The target is a DUF6527 family protein from Cytophagales, possibly a single domain of it.

Target sequence: MKRLRQWWNRWLVFTGQRLPSYSYQYVSDFPDARQVHTVYLLGKPGREWLVGFLCPCNCGQFIELSLLPTTKPRWKLAVHANEDTVSLRPSVWRTVGCRSHFFLTNGLIKWC

Starting minibinder sequence: QLKKIKKLKKKFKKLVKENKDKEDINKSLHELQLLVQQAGNEGAYKLLEKVLKKHFSKKRQKKFKKSKKNYRQIKAA

A model of the two together, with the target as the first chain:
């Protein structure tokens, strides 16, 4: 069921009928070969502590965001298991490089 | 900031000494790395380098050095 829905969504993105959506994967460490439109989660469900994904501007930079309340800055993560997507709050603002500024909401990038 | 960093360094060393779960050790190290990067001073970076040299391979040390600036270059807005 999850595979068929993922395939259908990828097909709609290919045809231009939908914007690309970020899915997620729980990992024990960030992989060396990183997939576009994929949010990597370190931790266990309900106990996530670090998020990583390729910058949506396609600059090739890997963004790492802390979920730990003891760190600053830090983000809050919402996992939407039924939709196979995630949300992050507040926005992500890179102050160097591509200087991308965006929200990730329900797997979709909303540029600031 | 330095007080928090020394406290976390102590916590990290305790987790390693007690052979705690690899995920707990990794989490504690990332906490330490983030606080050091937030502090941004040479003393904090030297403390982190000491921890990395003592407990990790050269490959892992390089991985942490590559990521050391990321958190200062991103704002939560």
């Amino acid at each position: 069921m999850k595979r068929l829905r993922q395939w259908w969504n990828r097909w709609l993105v290919f045809t231009g009928q939908r914007l690309p959506s970020y899915s997620y994967q729980y990992v024990s460490d960030f992989p060396d070969a990183r997939q576009v439109h994929t949010v990597y989660l370190l931790g266990k469900p309900g106990r996530e502590w670090l998020v990583g994904f390729l910058c949506p501007c396609n600059c090739g930079q890997f963004i790492e965001l802390s979920l730990l309340p003891t760190t600053k800055p830090r983000w809050k993560l919402a996992v939407h298991a039924n939709e196979d997507t995630v949300s992050l709050r507040p926005s992500v603002w890179r102050t160097v490089g591509c200087r991308s500024h965006f929200f990730l909401t329900n797997g979709l990038i909303k540029w600031c | 900031q330095l007080k928090k960093i020394k406290k976390l360094k102590k916590k990290f060393k305790k987790l390693v000494k007690e052979n705690k779960d690899k995920e707990d050790i990794n989490k504690s190290l990332h906490e330490l790395q983030l606080l050091v990067q937030q502090a941004g001073n040479e003393g904090a970076y030297k403390l982190l380098e000491k921890v990395l040299k003592k407990h990790f391979s050269k490959k892992r040390q390089k991985k942490f050095k590559k990521s050391k600036k990321n958190y200062r270059q991103i704002k939560a807005a």

All structures here are computed, and each change in binding is a model's prediction about the interface rather than a measurement.

## Design 1: positions 23 and 34

The mutations p.Glu23Tyr + p.Leu34Gln both fall in the binder's second helix, where Glu23 grazes the target's Gly43, Lys44 and Trp49, and Leu34 rests on its Thr71. Predicted binding is reduced. The model cannot place the binder reliably, so no contacts are available to explain the loss.

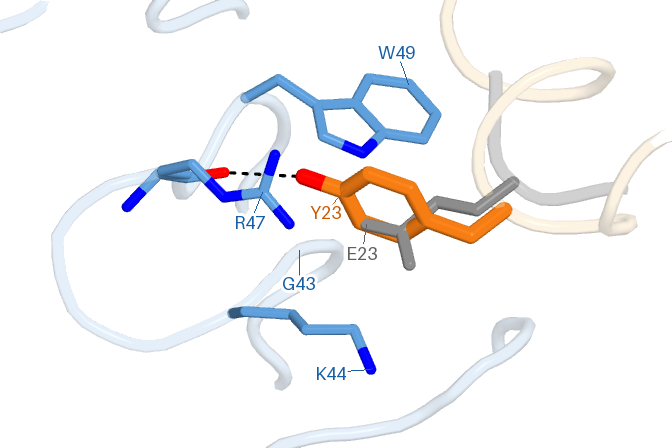
The p.Glu23Tyr site near target Gly43, Lys44, Arg47 and Trp49, with the old side chain gray, the new one orange and target residues blue. Each close-up shows one of several predicted models, with close polar atoms joined by dashes; the description keeps to bonds found in a majority of the models.

## Design 2: positions 34 and 75

In p.Leu34Arg + p.Lys75Phe, the leucine on target Thr71 is replaced along with a lysine in the binder's short C-terminal strand. Lys75 pairs its backbone with target Trp93 and lies against Trp93 and Thr95. Predicted binding is essentially unchanged. The modelled position is uncertain, so this says little about either site, and the starting design remains the running best.

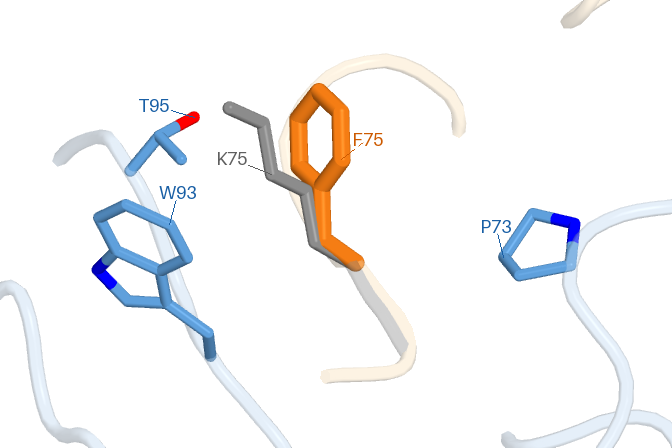
The p.Lys75Phe site with target Pro73, Trp93 and Thr95.

## Design 3: positions 72 and 76

The pair p.Arg72Ala + p.Ala76Gly shortens a fourth-helix residue that brushes target Thr95 and a strand residue that sits on target Trp75 and Pro90. Predicted binding stays about level. Gly76 only skims its neighbors, but binder Asn70 and Ala77 gain hydrogen bonds to target Phe62 and Ser91, and binder Tyr71 reaches target Leu50. These gains may offset the lost methyl group. Neither mutation is kept.

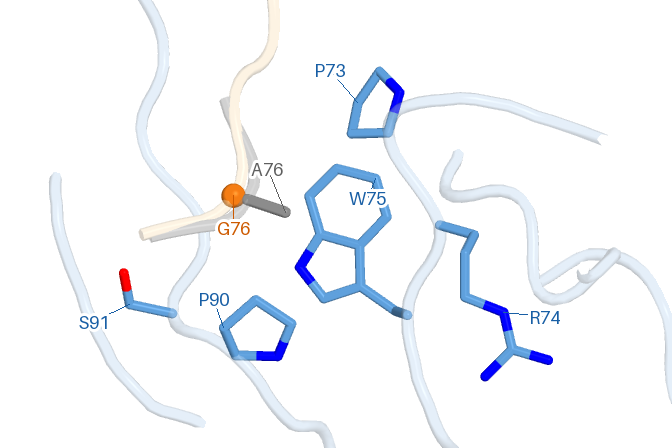
The p.Ala76Gly site with target Pro73, Arg74, Trp75, Pro90 and Ser91.

## Design 4: positions 75 and 76

With p.Lys75Leu + p.Ala76Tyr, adjacent strand residues change: the lysine paired with target Trp93 and the alanine on target Trp75 and Pro90. Predicted binding is again about the same. Tyr76 takes over the pairing with Trp93, Leu75 meets target Trp75 and Arg94, and binder Gln73 loses its bonds to target Thr95. The strand appears to slip by one residue, which backbone pairing can allow because it depends little on side-chain identity. The running best stands.

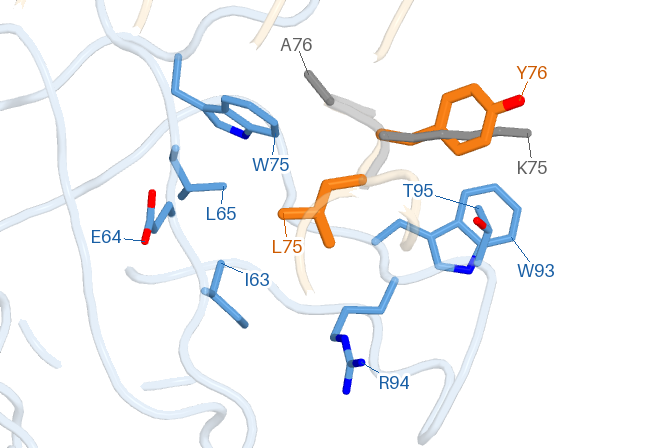
The p.Lys75Leu + p.Ala76Tyr sites with target Leu65, Trp75, Trp93, Arg94 and Thr95.

## Design 5: positions 27 and 70

The mutations p.Lys27Ile + p.Asn70Gln alter a second-helix lysine lying across target Trp49 and Leu68, and a fourth-helix asparagine in faint contact with target Gln61 and Phe62. The pair reduces predicted binding. No dependable arrangement of the complex emerges, leaving the cause open.

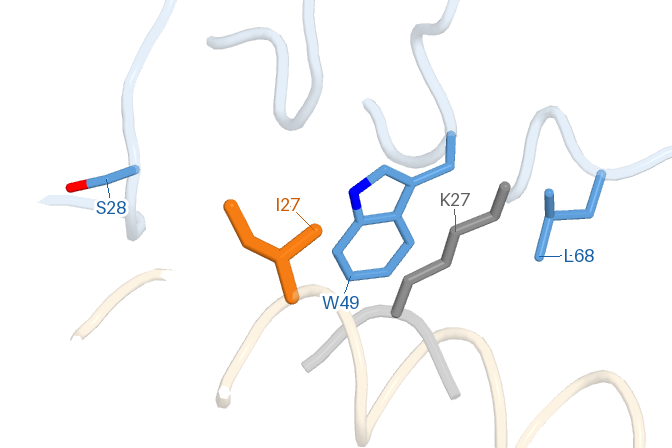
The p.Lys27Ile site with target Ser28, Trp49 and Leu68.

## Design 6: positions 27 and 30

In p.Lys27Phe + p.His30Leu, the same lysine changes together with His30, which sits a helical turn away on target Trp49 and Leu50. Predicted binding is reduced, and the binder's placement is uncertain. A hydrophobic patch on the target apparently does not guarantee that more hydrophobic partners will suit it.

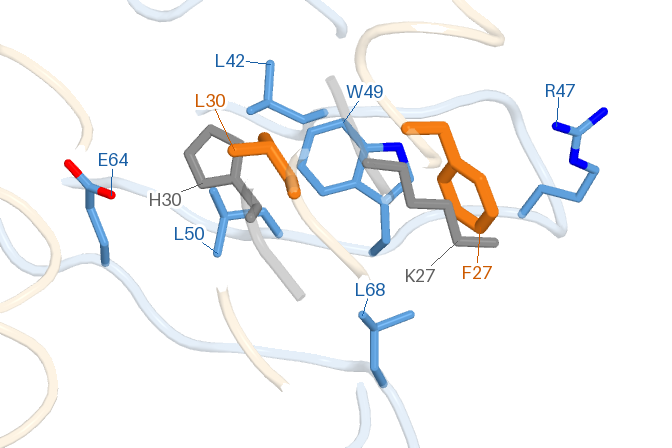
The p.Lys27Phe + p.His30Leu sites with target Trp49, Leu50, Glu64 and Leu68.

## Design 7: positions 34 and 71

The pair p.Leu34Met + p.Tyr71Phe replaces the leucine on target Thr71 and a fourth-helix tyrosine that hydrogen-bonds to target Glu64. Predicted binding is greatly improved, and this becomes the running best.

Met34 keeps the Thr71 contact, while Phe71 settles against target Leu50 and Glu64. Binder His30 leaves Leu50, touches target Leu68 and hydrogen-bonds to target Ser66, and binder Lys63 gains a salt bridge to target Asp32. Losing the hydroxyl may let the ring sit in a less polar spot, and flexible methionine may ease the fit, but their contributions cannot be separated.

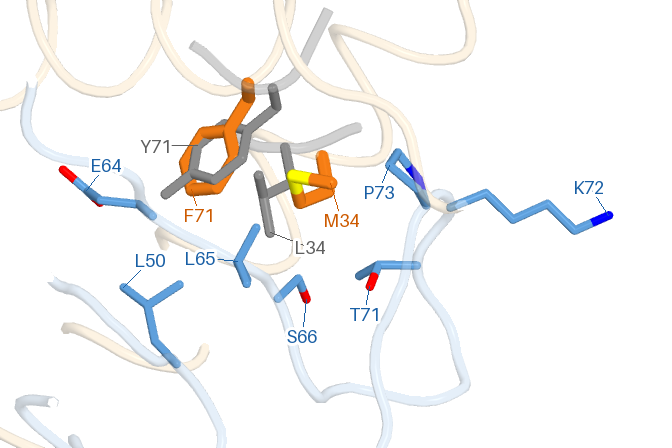
The p.Leu34Met + p.Tyr71Phe sites with target Leu50, Glu64, Ser66 and Thr71.

## Design 8: position 67

The single mutation p.Ser67Tyr enlarges a fourth-helix residue that hydrogen-bonds to target Glu64. Predicted binding is sharply reduced. Tyr67 still bonds to Glu64 and also leans on it, but the salt bridges from binder Arg60 to target Asp29 and from binder Lys63 to target Asp32 disappear. The bulky ring probably displaces the helix, preserving a local bond at the expense of more distant ones.

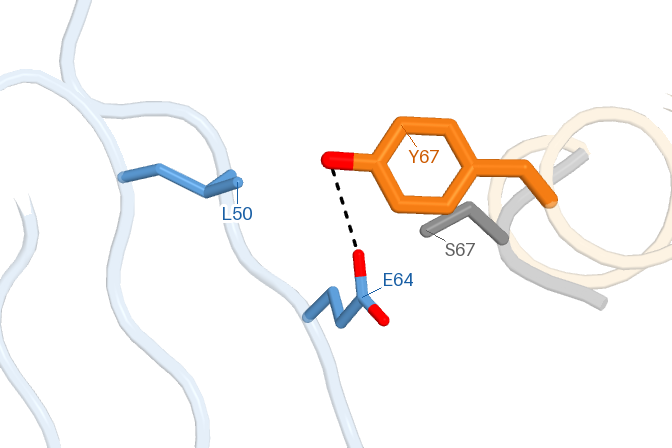
The p.Ser67Tyr site with target Leu50 and Glu64.

## Design 9: positions 59 and 60

The mutations p.Lys59Ala + p.Arg60Met remove positive charges from the fourth helix, where Lys59 just reaches target Asp32 and Arg60 forms a salt bridge with target Asp29. The result is reduced predicted binding. Neither new residue holds a contact, and binder Lys63 loses its bridge to Asp32. This acidic part of the target likely favors a positively charged partner.

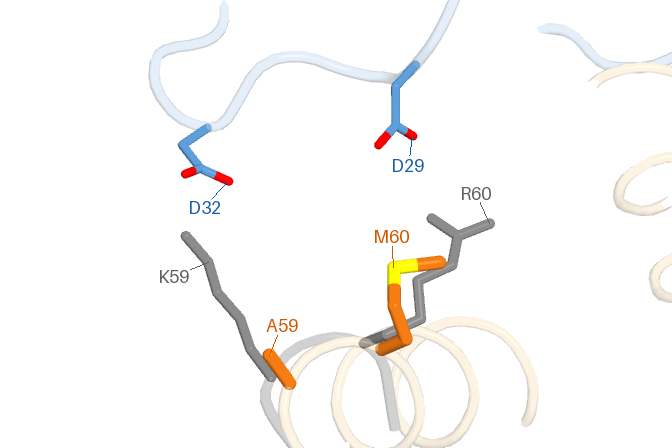
The p.Lys59Ala + p.Arg60Met sites with target Asp29 and Asp32.

## Design 10: positions 27 and 30

In p.Lys27Leu + p.His30Tyr, both original residues touch target Trp49 and Leu68, and His30 also hydrogen-bonds to target Ser66. Predicted binding is reduced. Leu27 keeps the lysine's contacts, and Tyr30 adds target Leu50 but lacks the Ser66 bond. Binder Glu31 loses its bond to target Thr70, and binder Phe71 comes away from target Leu50 and Glu64. The larger ring at position 30 may crowd out Phe71, although Leu27 could also contribute.

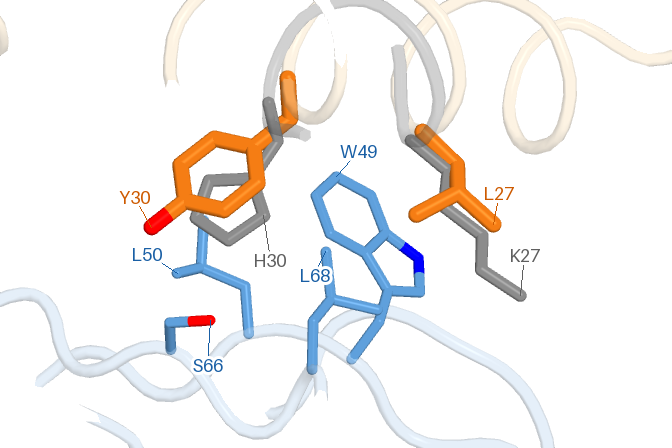
The p.Lys27Leu + p.His30Tyr sites with target Trp49, Leu50, Ser66 and Leu68.

## Design 11: positions 24 and 74

The pair p.Asp24Glu + p.Ile74Val changes a second-helix residue with no lasting target contact and a strand residue nestled among target Ile63, Leu65, Trp75 and Val92. Predicted binding is improved, and both mutations join the running best.

Glu24 stays clear of the target, while Val74 touches target Leu65, Trp75 and Arg94. Binder Asn70 and Gln73 gain hydrogen bonds to target Glu64 and Arg94, and binder Ala77 meets target Trp93, though the bridge to target Asp32 is lost. The smaller valine may seat the strand better, and glutamate's greater helix propensity may also help. Neither mutation is tested alone.

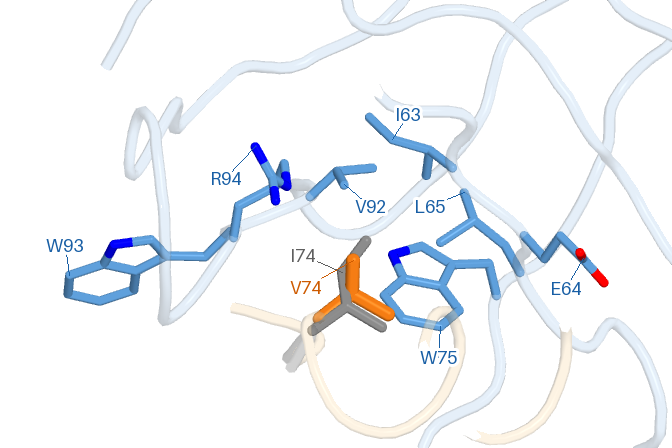
The p.Ile74Val site with target Ile63, Leu65, Trp75, Val92 and Arg94.

## Design 12: position 71

The mutation p.Phe71Leu replaces the ring lying on target Leu50 and Glu64 with a smaller, branched side chain. Predicted binding is improved, making this the running best. Leu71 contacts target Glu64 and Leu65. In the second helix, Glu23 and Met34 now meet target Trp49 and Ser66, and Gln38 hydrogen-bonds to the backbone of target Lys72. A compact nonpolar residue here seems to let both helices settle onto the target.

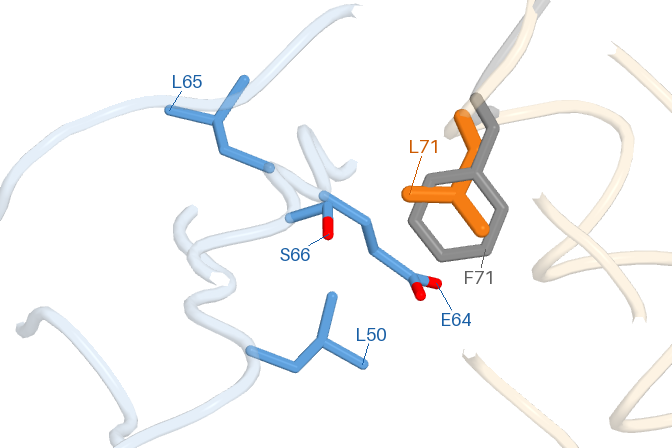
The p.Phe71Leu site with target Leu50, Glu64, Leu65 and Ser66.

## Design 13: position 55

In the binder's third helix, p.His55Asn changes a residue that makes no regular contact with the target. Predicted binding is effectively unchanged. Asn55 is likewise out of contact, which probably explains the indifference, and it is not carried forward.

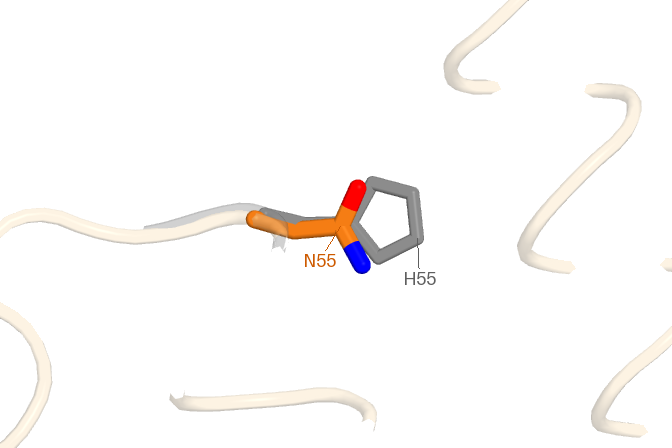
The p.His55Asn site, with no target residue close enough to draw.

## Design 14: positions 27 and 73

The mutations p.Lys27Ile + p.Gln73Gly replace the lysine on target Trp49 and the glutamine just before the binder's strand. Gln73 hydrogen-bonds to target Arg94, binds target Thr95 through its backbone and touches target Val96. Predicted binding is strongly reduced, and the model finds no reliable placement. Glycine may loosen the entry to the strand, but Ile27 also appears in design 5 and may share responsibility.

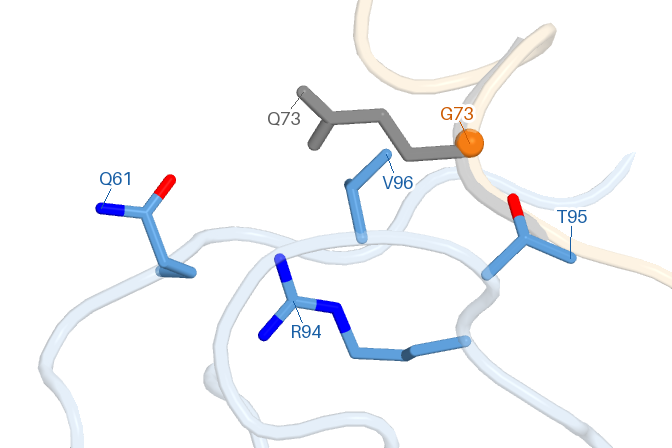
The p.Gln73Gly site with target Gln61, Arg94, Thr95 and Val96.

## Design 15: positions 30 and 77

In p.His30Thr + p.Ala77Val, the histidine spanning target Trp49, Ser66 and Leu68 changes along with the terminal alanine, which pairs with target Ser91 and touches target Trp93. A large reduction in predicted binding follows. Val77 keeps those contacts and adds target His101, whereas Thr30 retains only Trp49. Binder Leu71 also leaves target Leu65, and binder Gln73 loses its bond to target Arg94. Threonine is probably too short to stand in for histidine, though the valine's effect is not isolated.

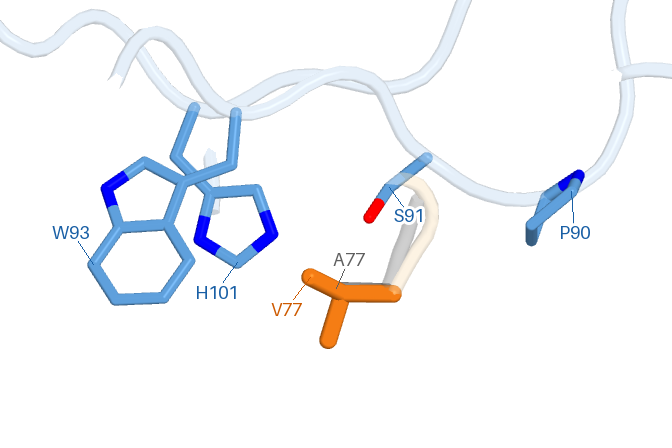
The p.Ala77Val site with target Pro90, Ser91, Trp93 and His101.

## Design 16: position 71

The mutation p.Leu71His puts a polar ring where leucine rests on target Glu64 and Leu65. Predicted binding is reduced. His71 keeps both neighbors and hydrogen-bonds to Glu64, yet binder Glu23, Met34 and Gln38 lose links to target Gly43, Ser66 and Lys72. Together with the tyrosine and phenylalanine results, this suggests that a compact nonpolar fit matters more here than bonding to Glu64.

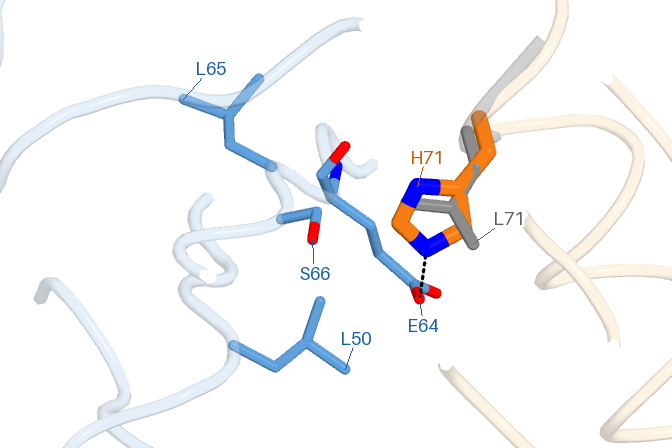
The p.Leu71His site with target Leu50, Glu64, Leu65 and Ser66.

## Design 17: positions 9 and 30

The pair p.Lys9Ala + p.His30Thr alters a first-helix lysine with no stable target contact and the histidine on target Trp49, Ser66 and Leu68. Predicted binding is greatly reduced. Ala9 stays out of contact, Thr30 again reaches only Trp49, and binder Glu31 slips off Leu68. A similar loss with a different companion mutation in design 15 makes Thr30 the likely cause.

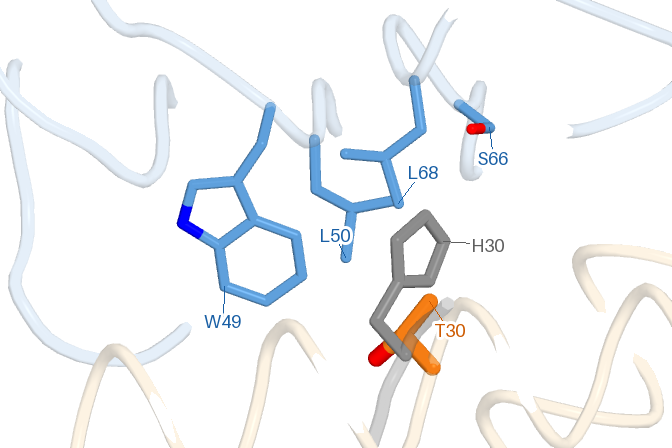
The p.His30Thr site with target Trp49, Leu50, Ser66 and Leu68.

## The final design

The overall best is design 12, carrying p.Asp24Glu + p.Leu34Met + p.Tyr71Leu + p.Ile74Val. Its predicted binding is greatly improved over the start, and its interface is modelled with confidence.

Final sequence: QLKKIKKLKKKFKKLVKENKDKEEINKSLHELQMLVQQAGNEGAYKLLEKVLKKHFSKKRQKKFKKSKKNLRQVKAA

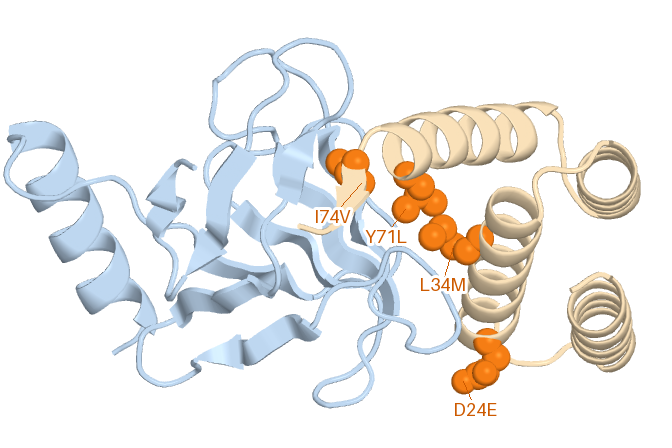
The final complex, with the target pale blue, the binder pale orange and side chains that differ from the start as orange spheres.

## What the target favors

Along the binder's second helix, the predictions favor His30, which both packs against target Trp49 and Leu68 and hydrogen-bonds to target Ser66. Lys27 lies on Trp49, and flexible, nonpolar Met34 covers Ser66 and target Thr71. Every design that replaces His30 or makes position 27 hydrophobic has reduced predicted binding, although each includes a second mutation.

In the fourth helix, they favor positive charges at positions 60 and 63 opposite target Asp29, a small polar Ser67 beside target Glu64, and a compact nonpolar Leu71 against Glu64 and target Leu65. At the C terminus, binder residues 73, 75 and 77 pair their backbones with target Thr95, Trp93 and Ser91, while the modestly sized Val74 and Ala76 rest on target Trp75.

The predictions argue against a bulky residue at position 67, a polar ring at 71, threonine at 30 and loss of the charges at 59 and 60, and less certainly against glycine at 73. An added local contact seems worthwhile only when both helices and the strand stay seated.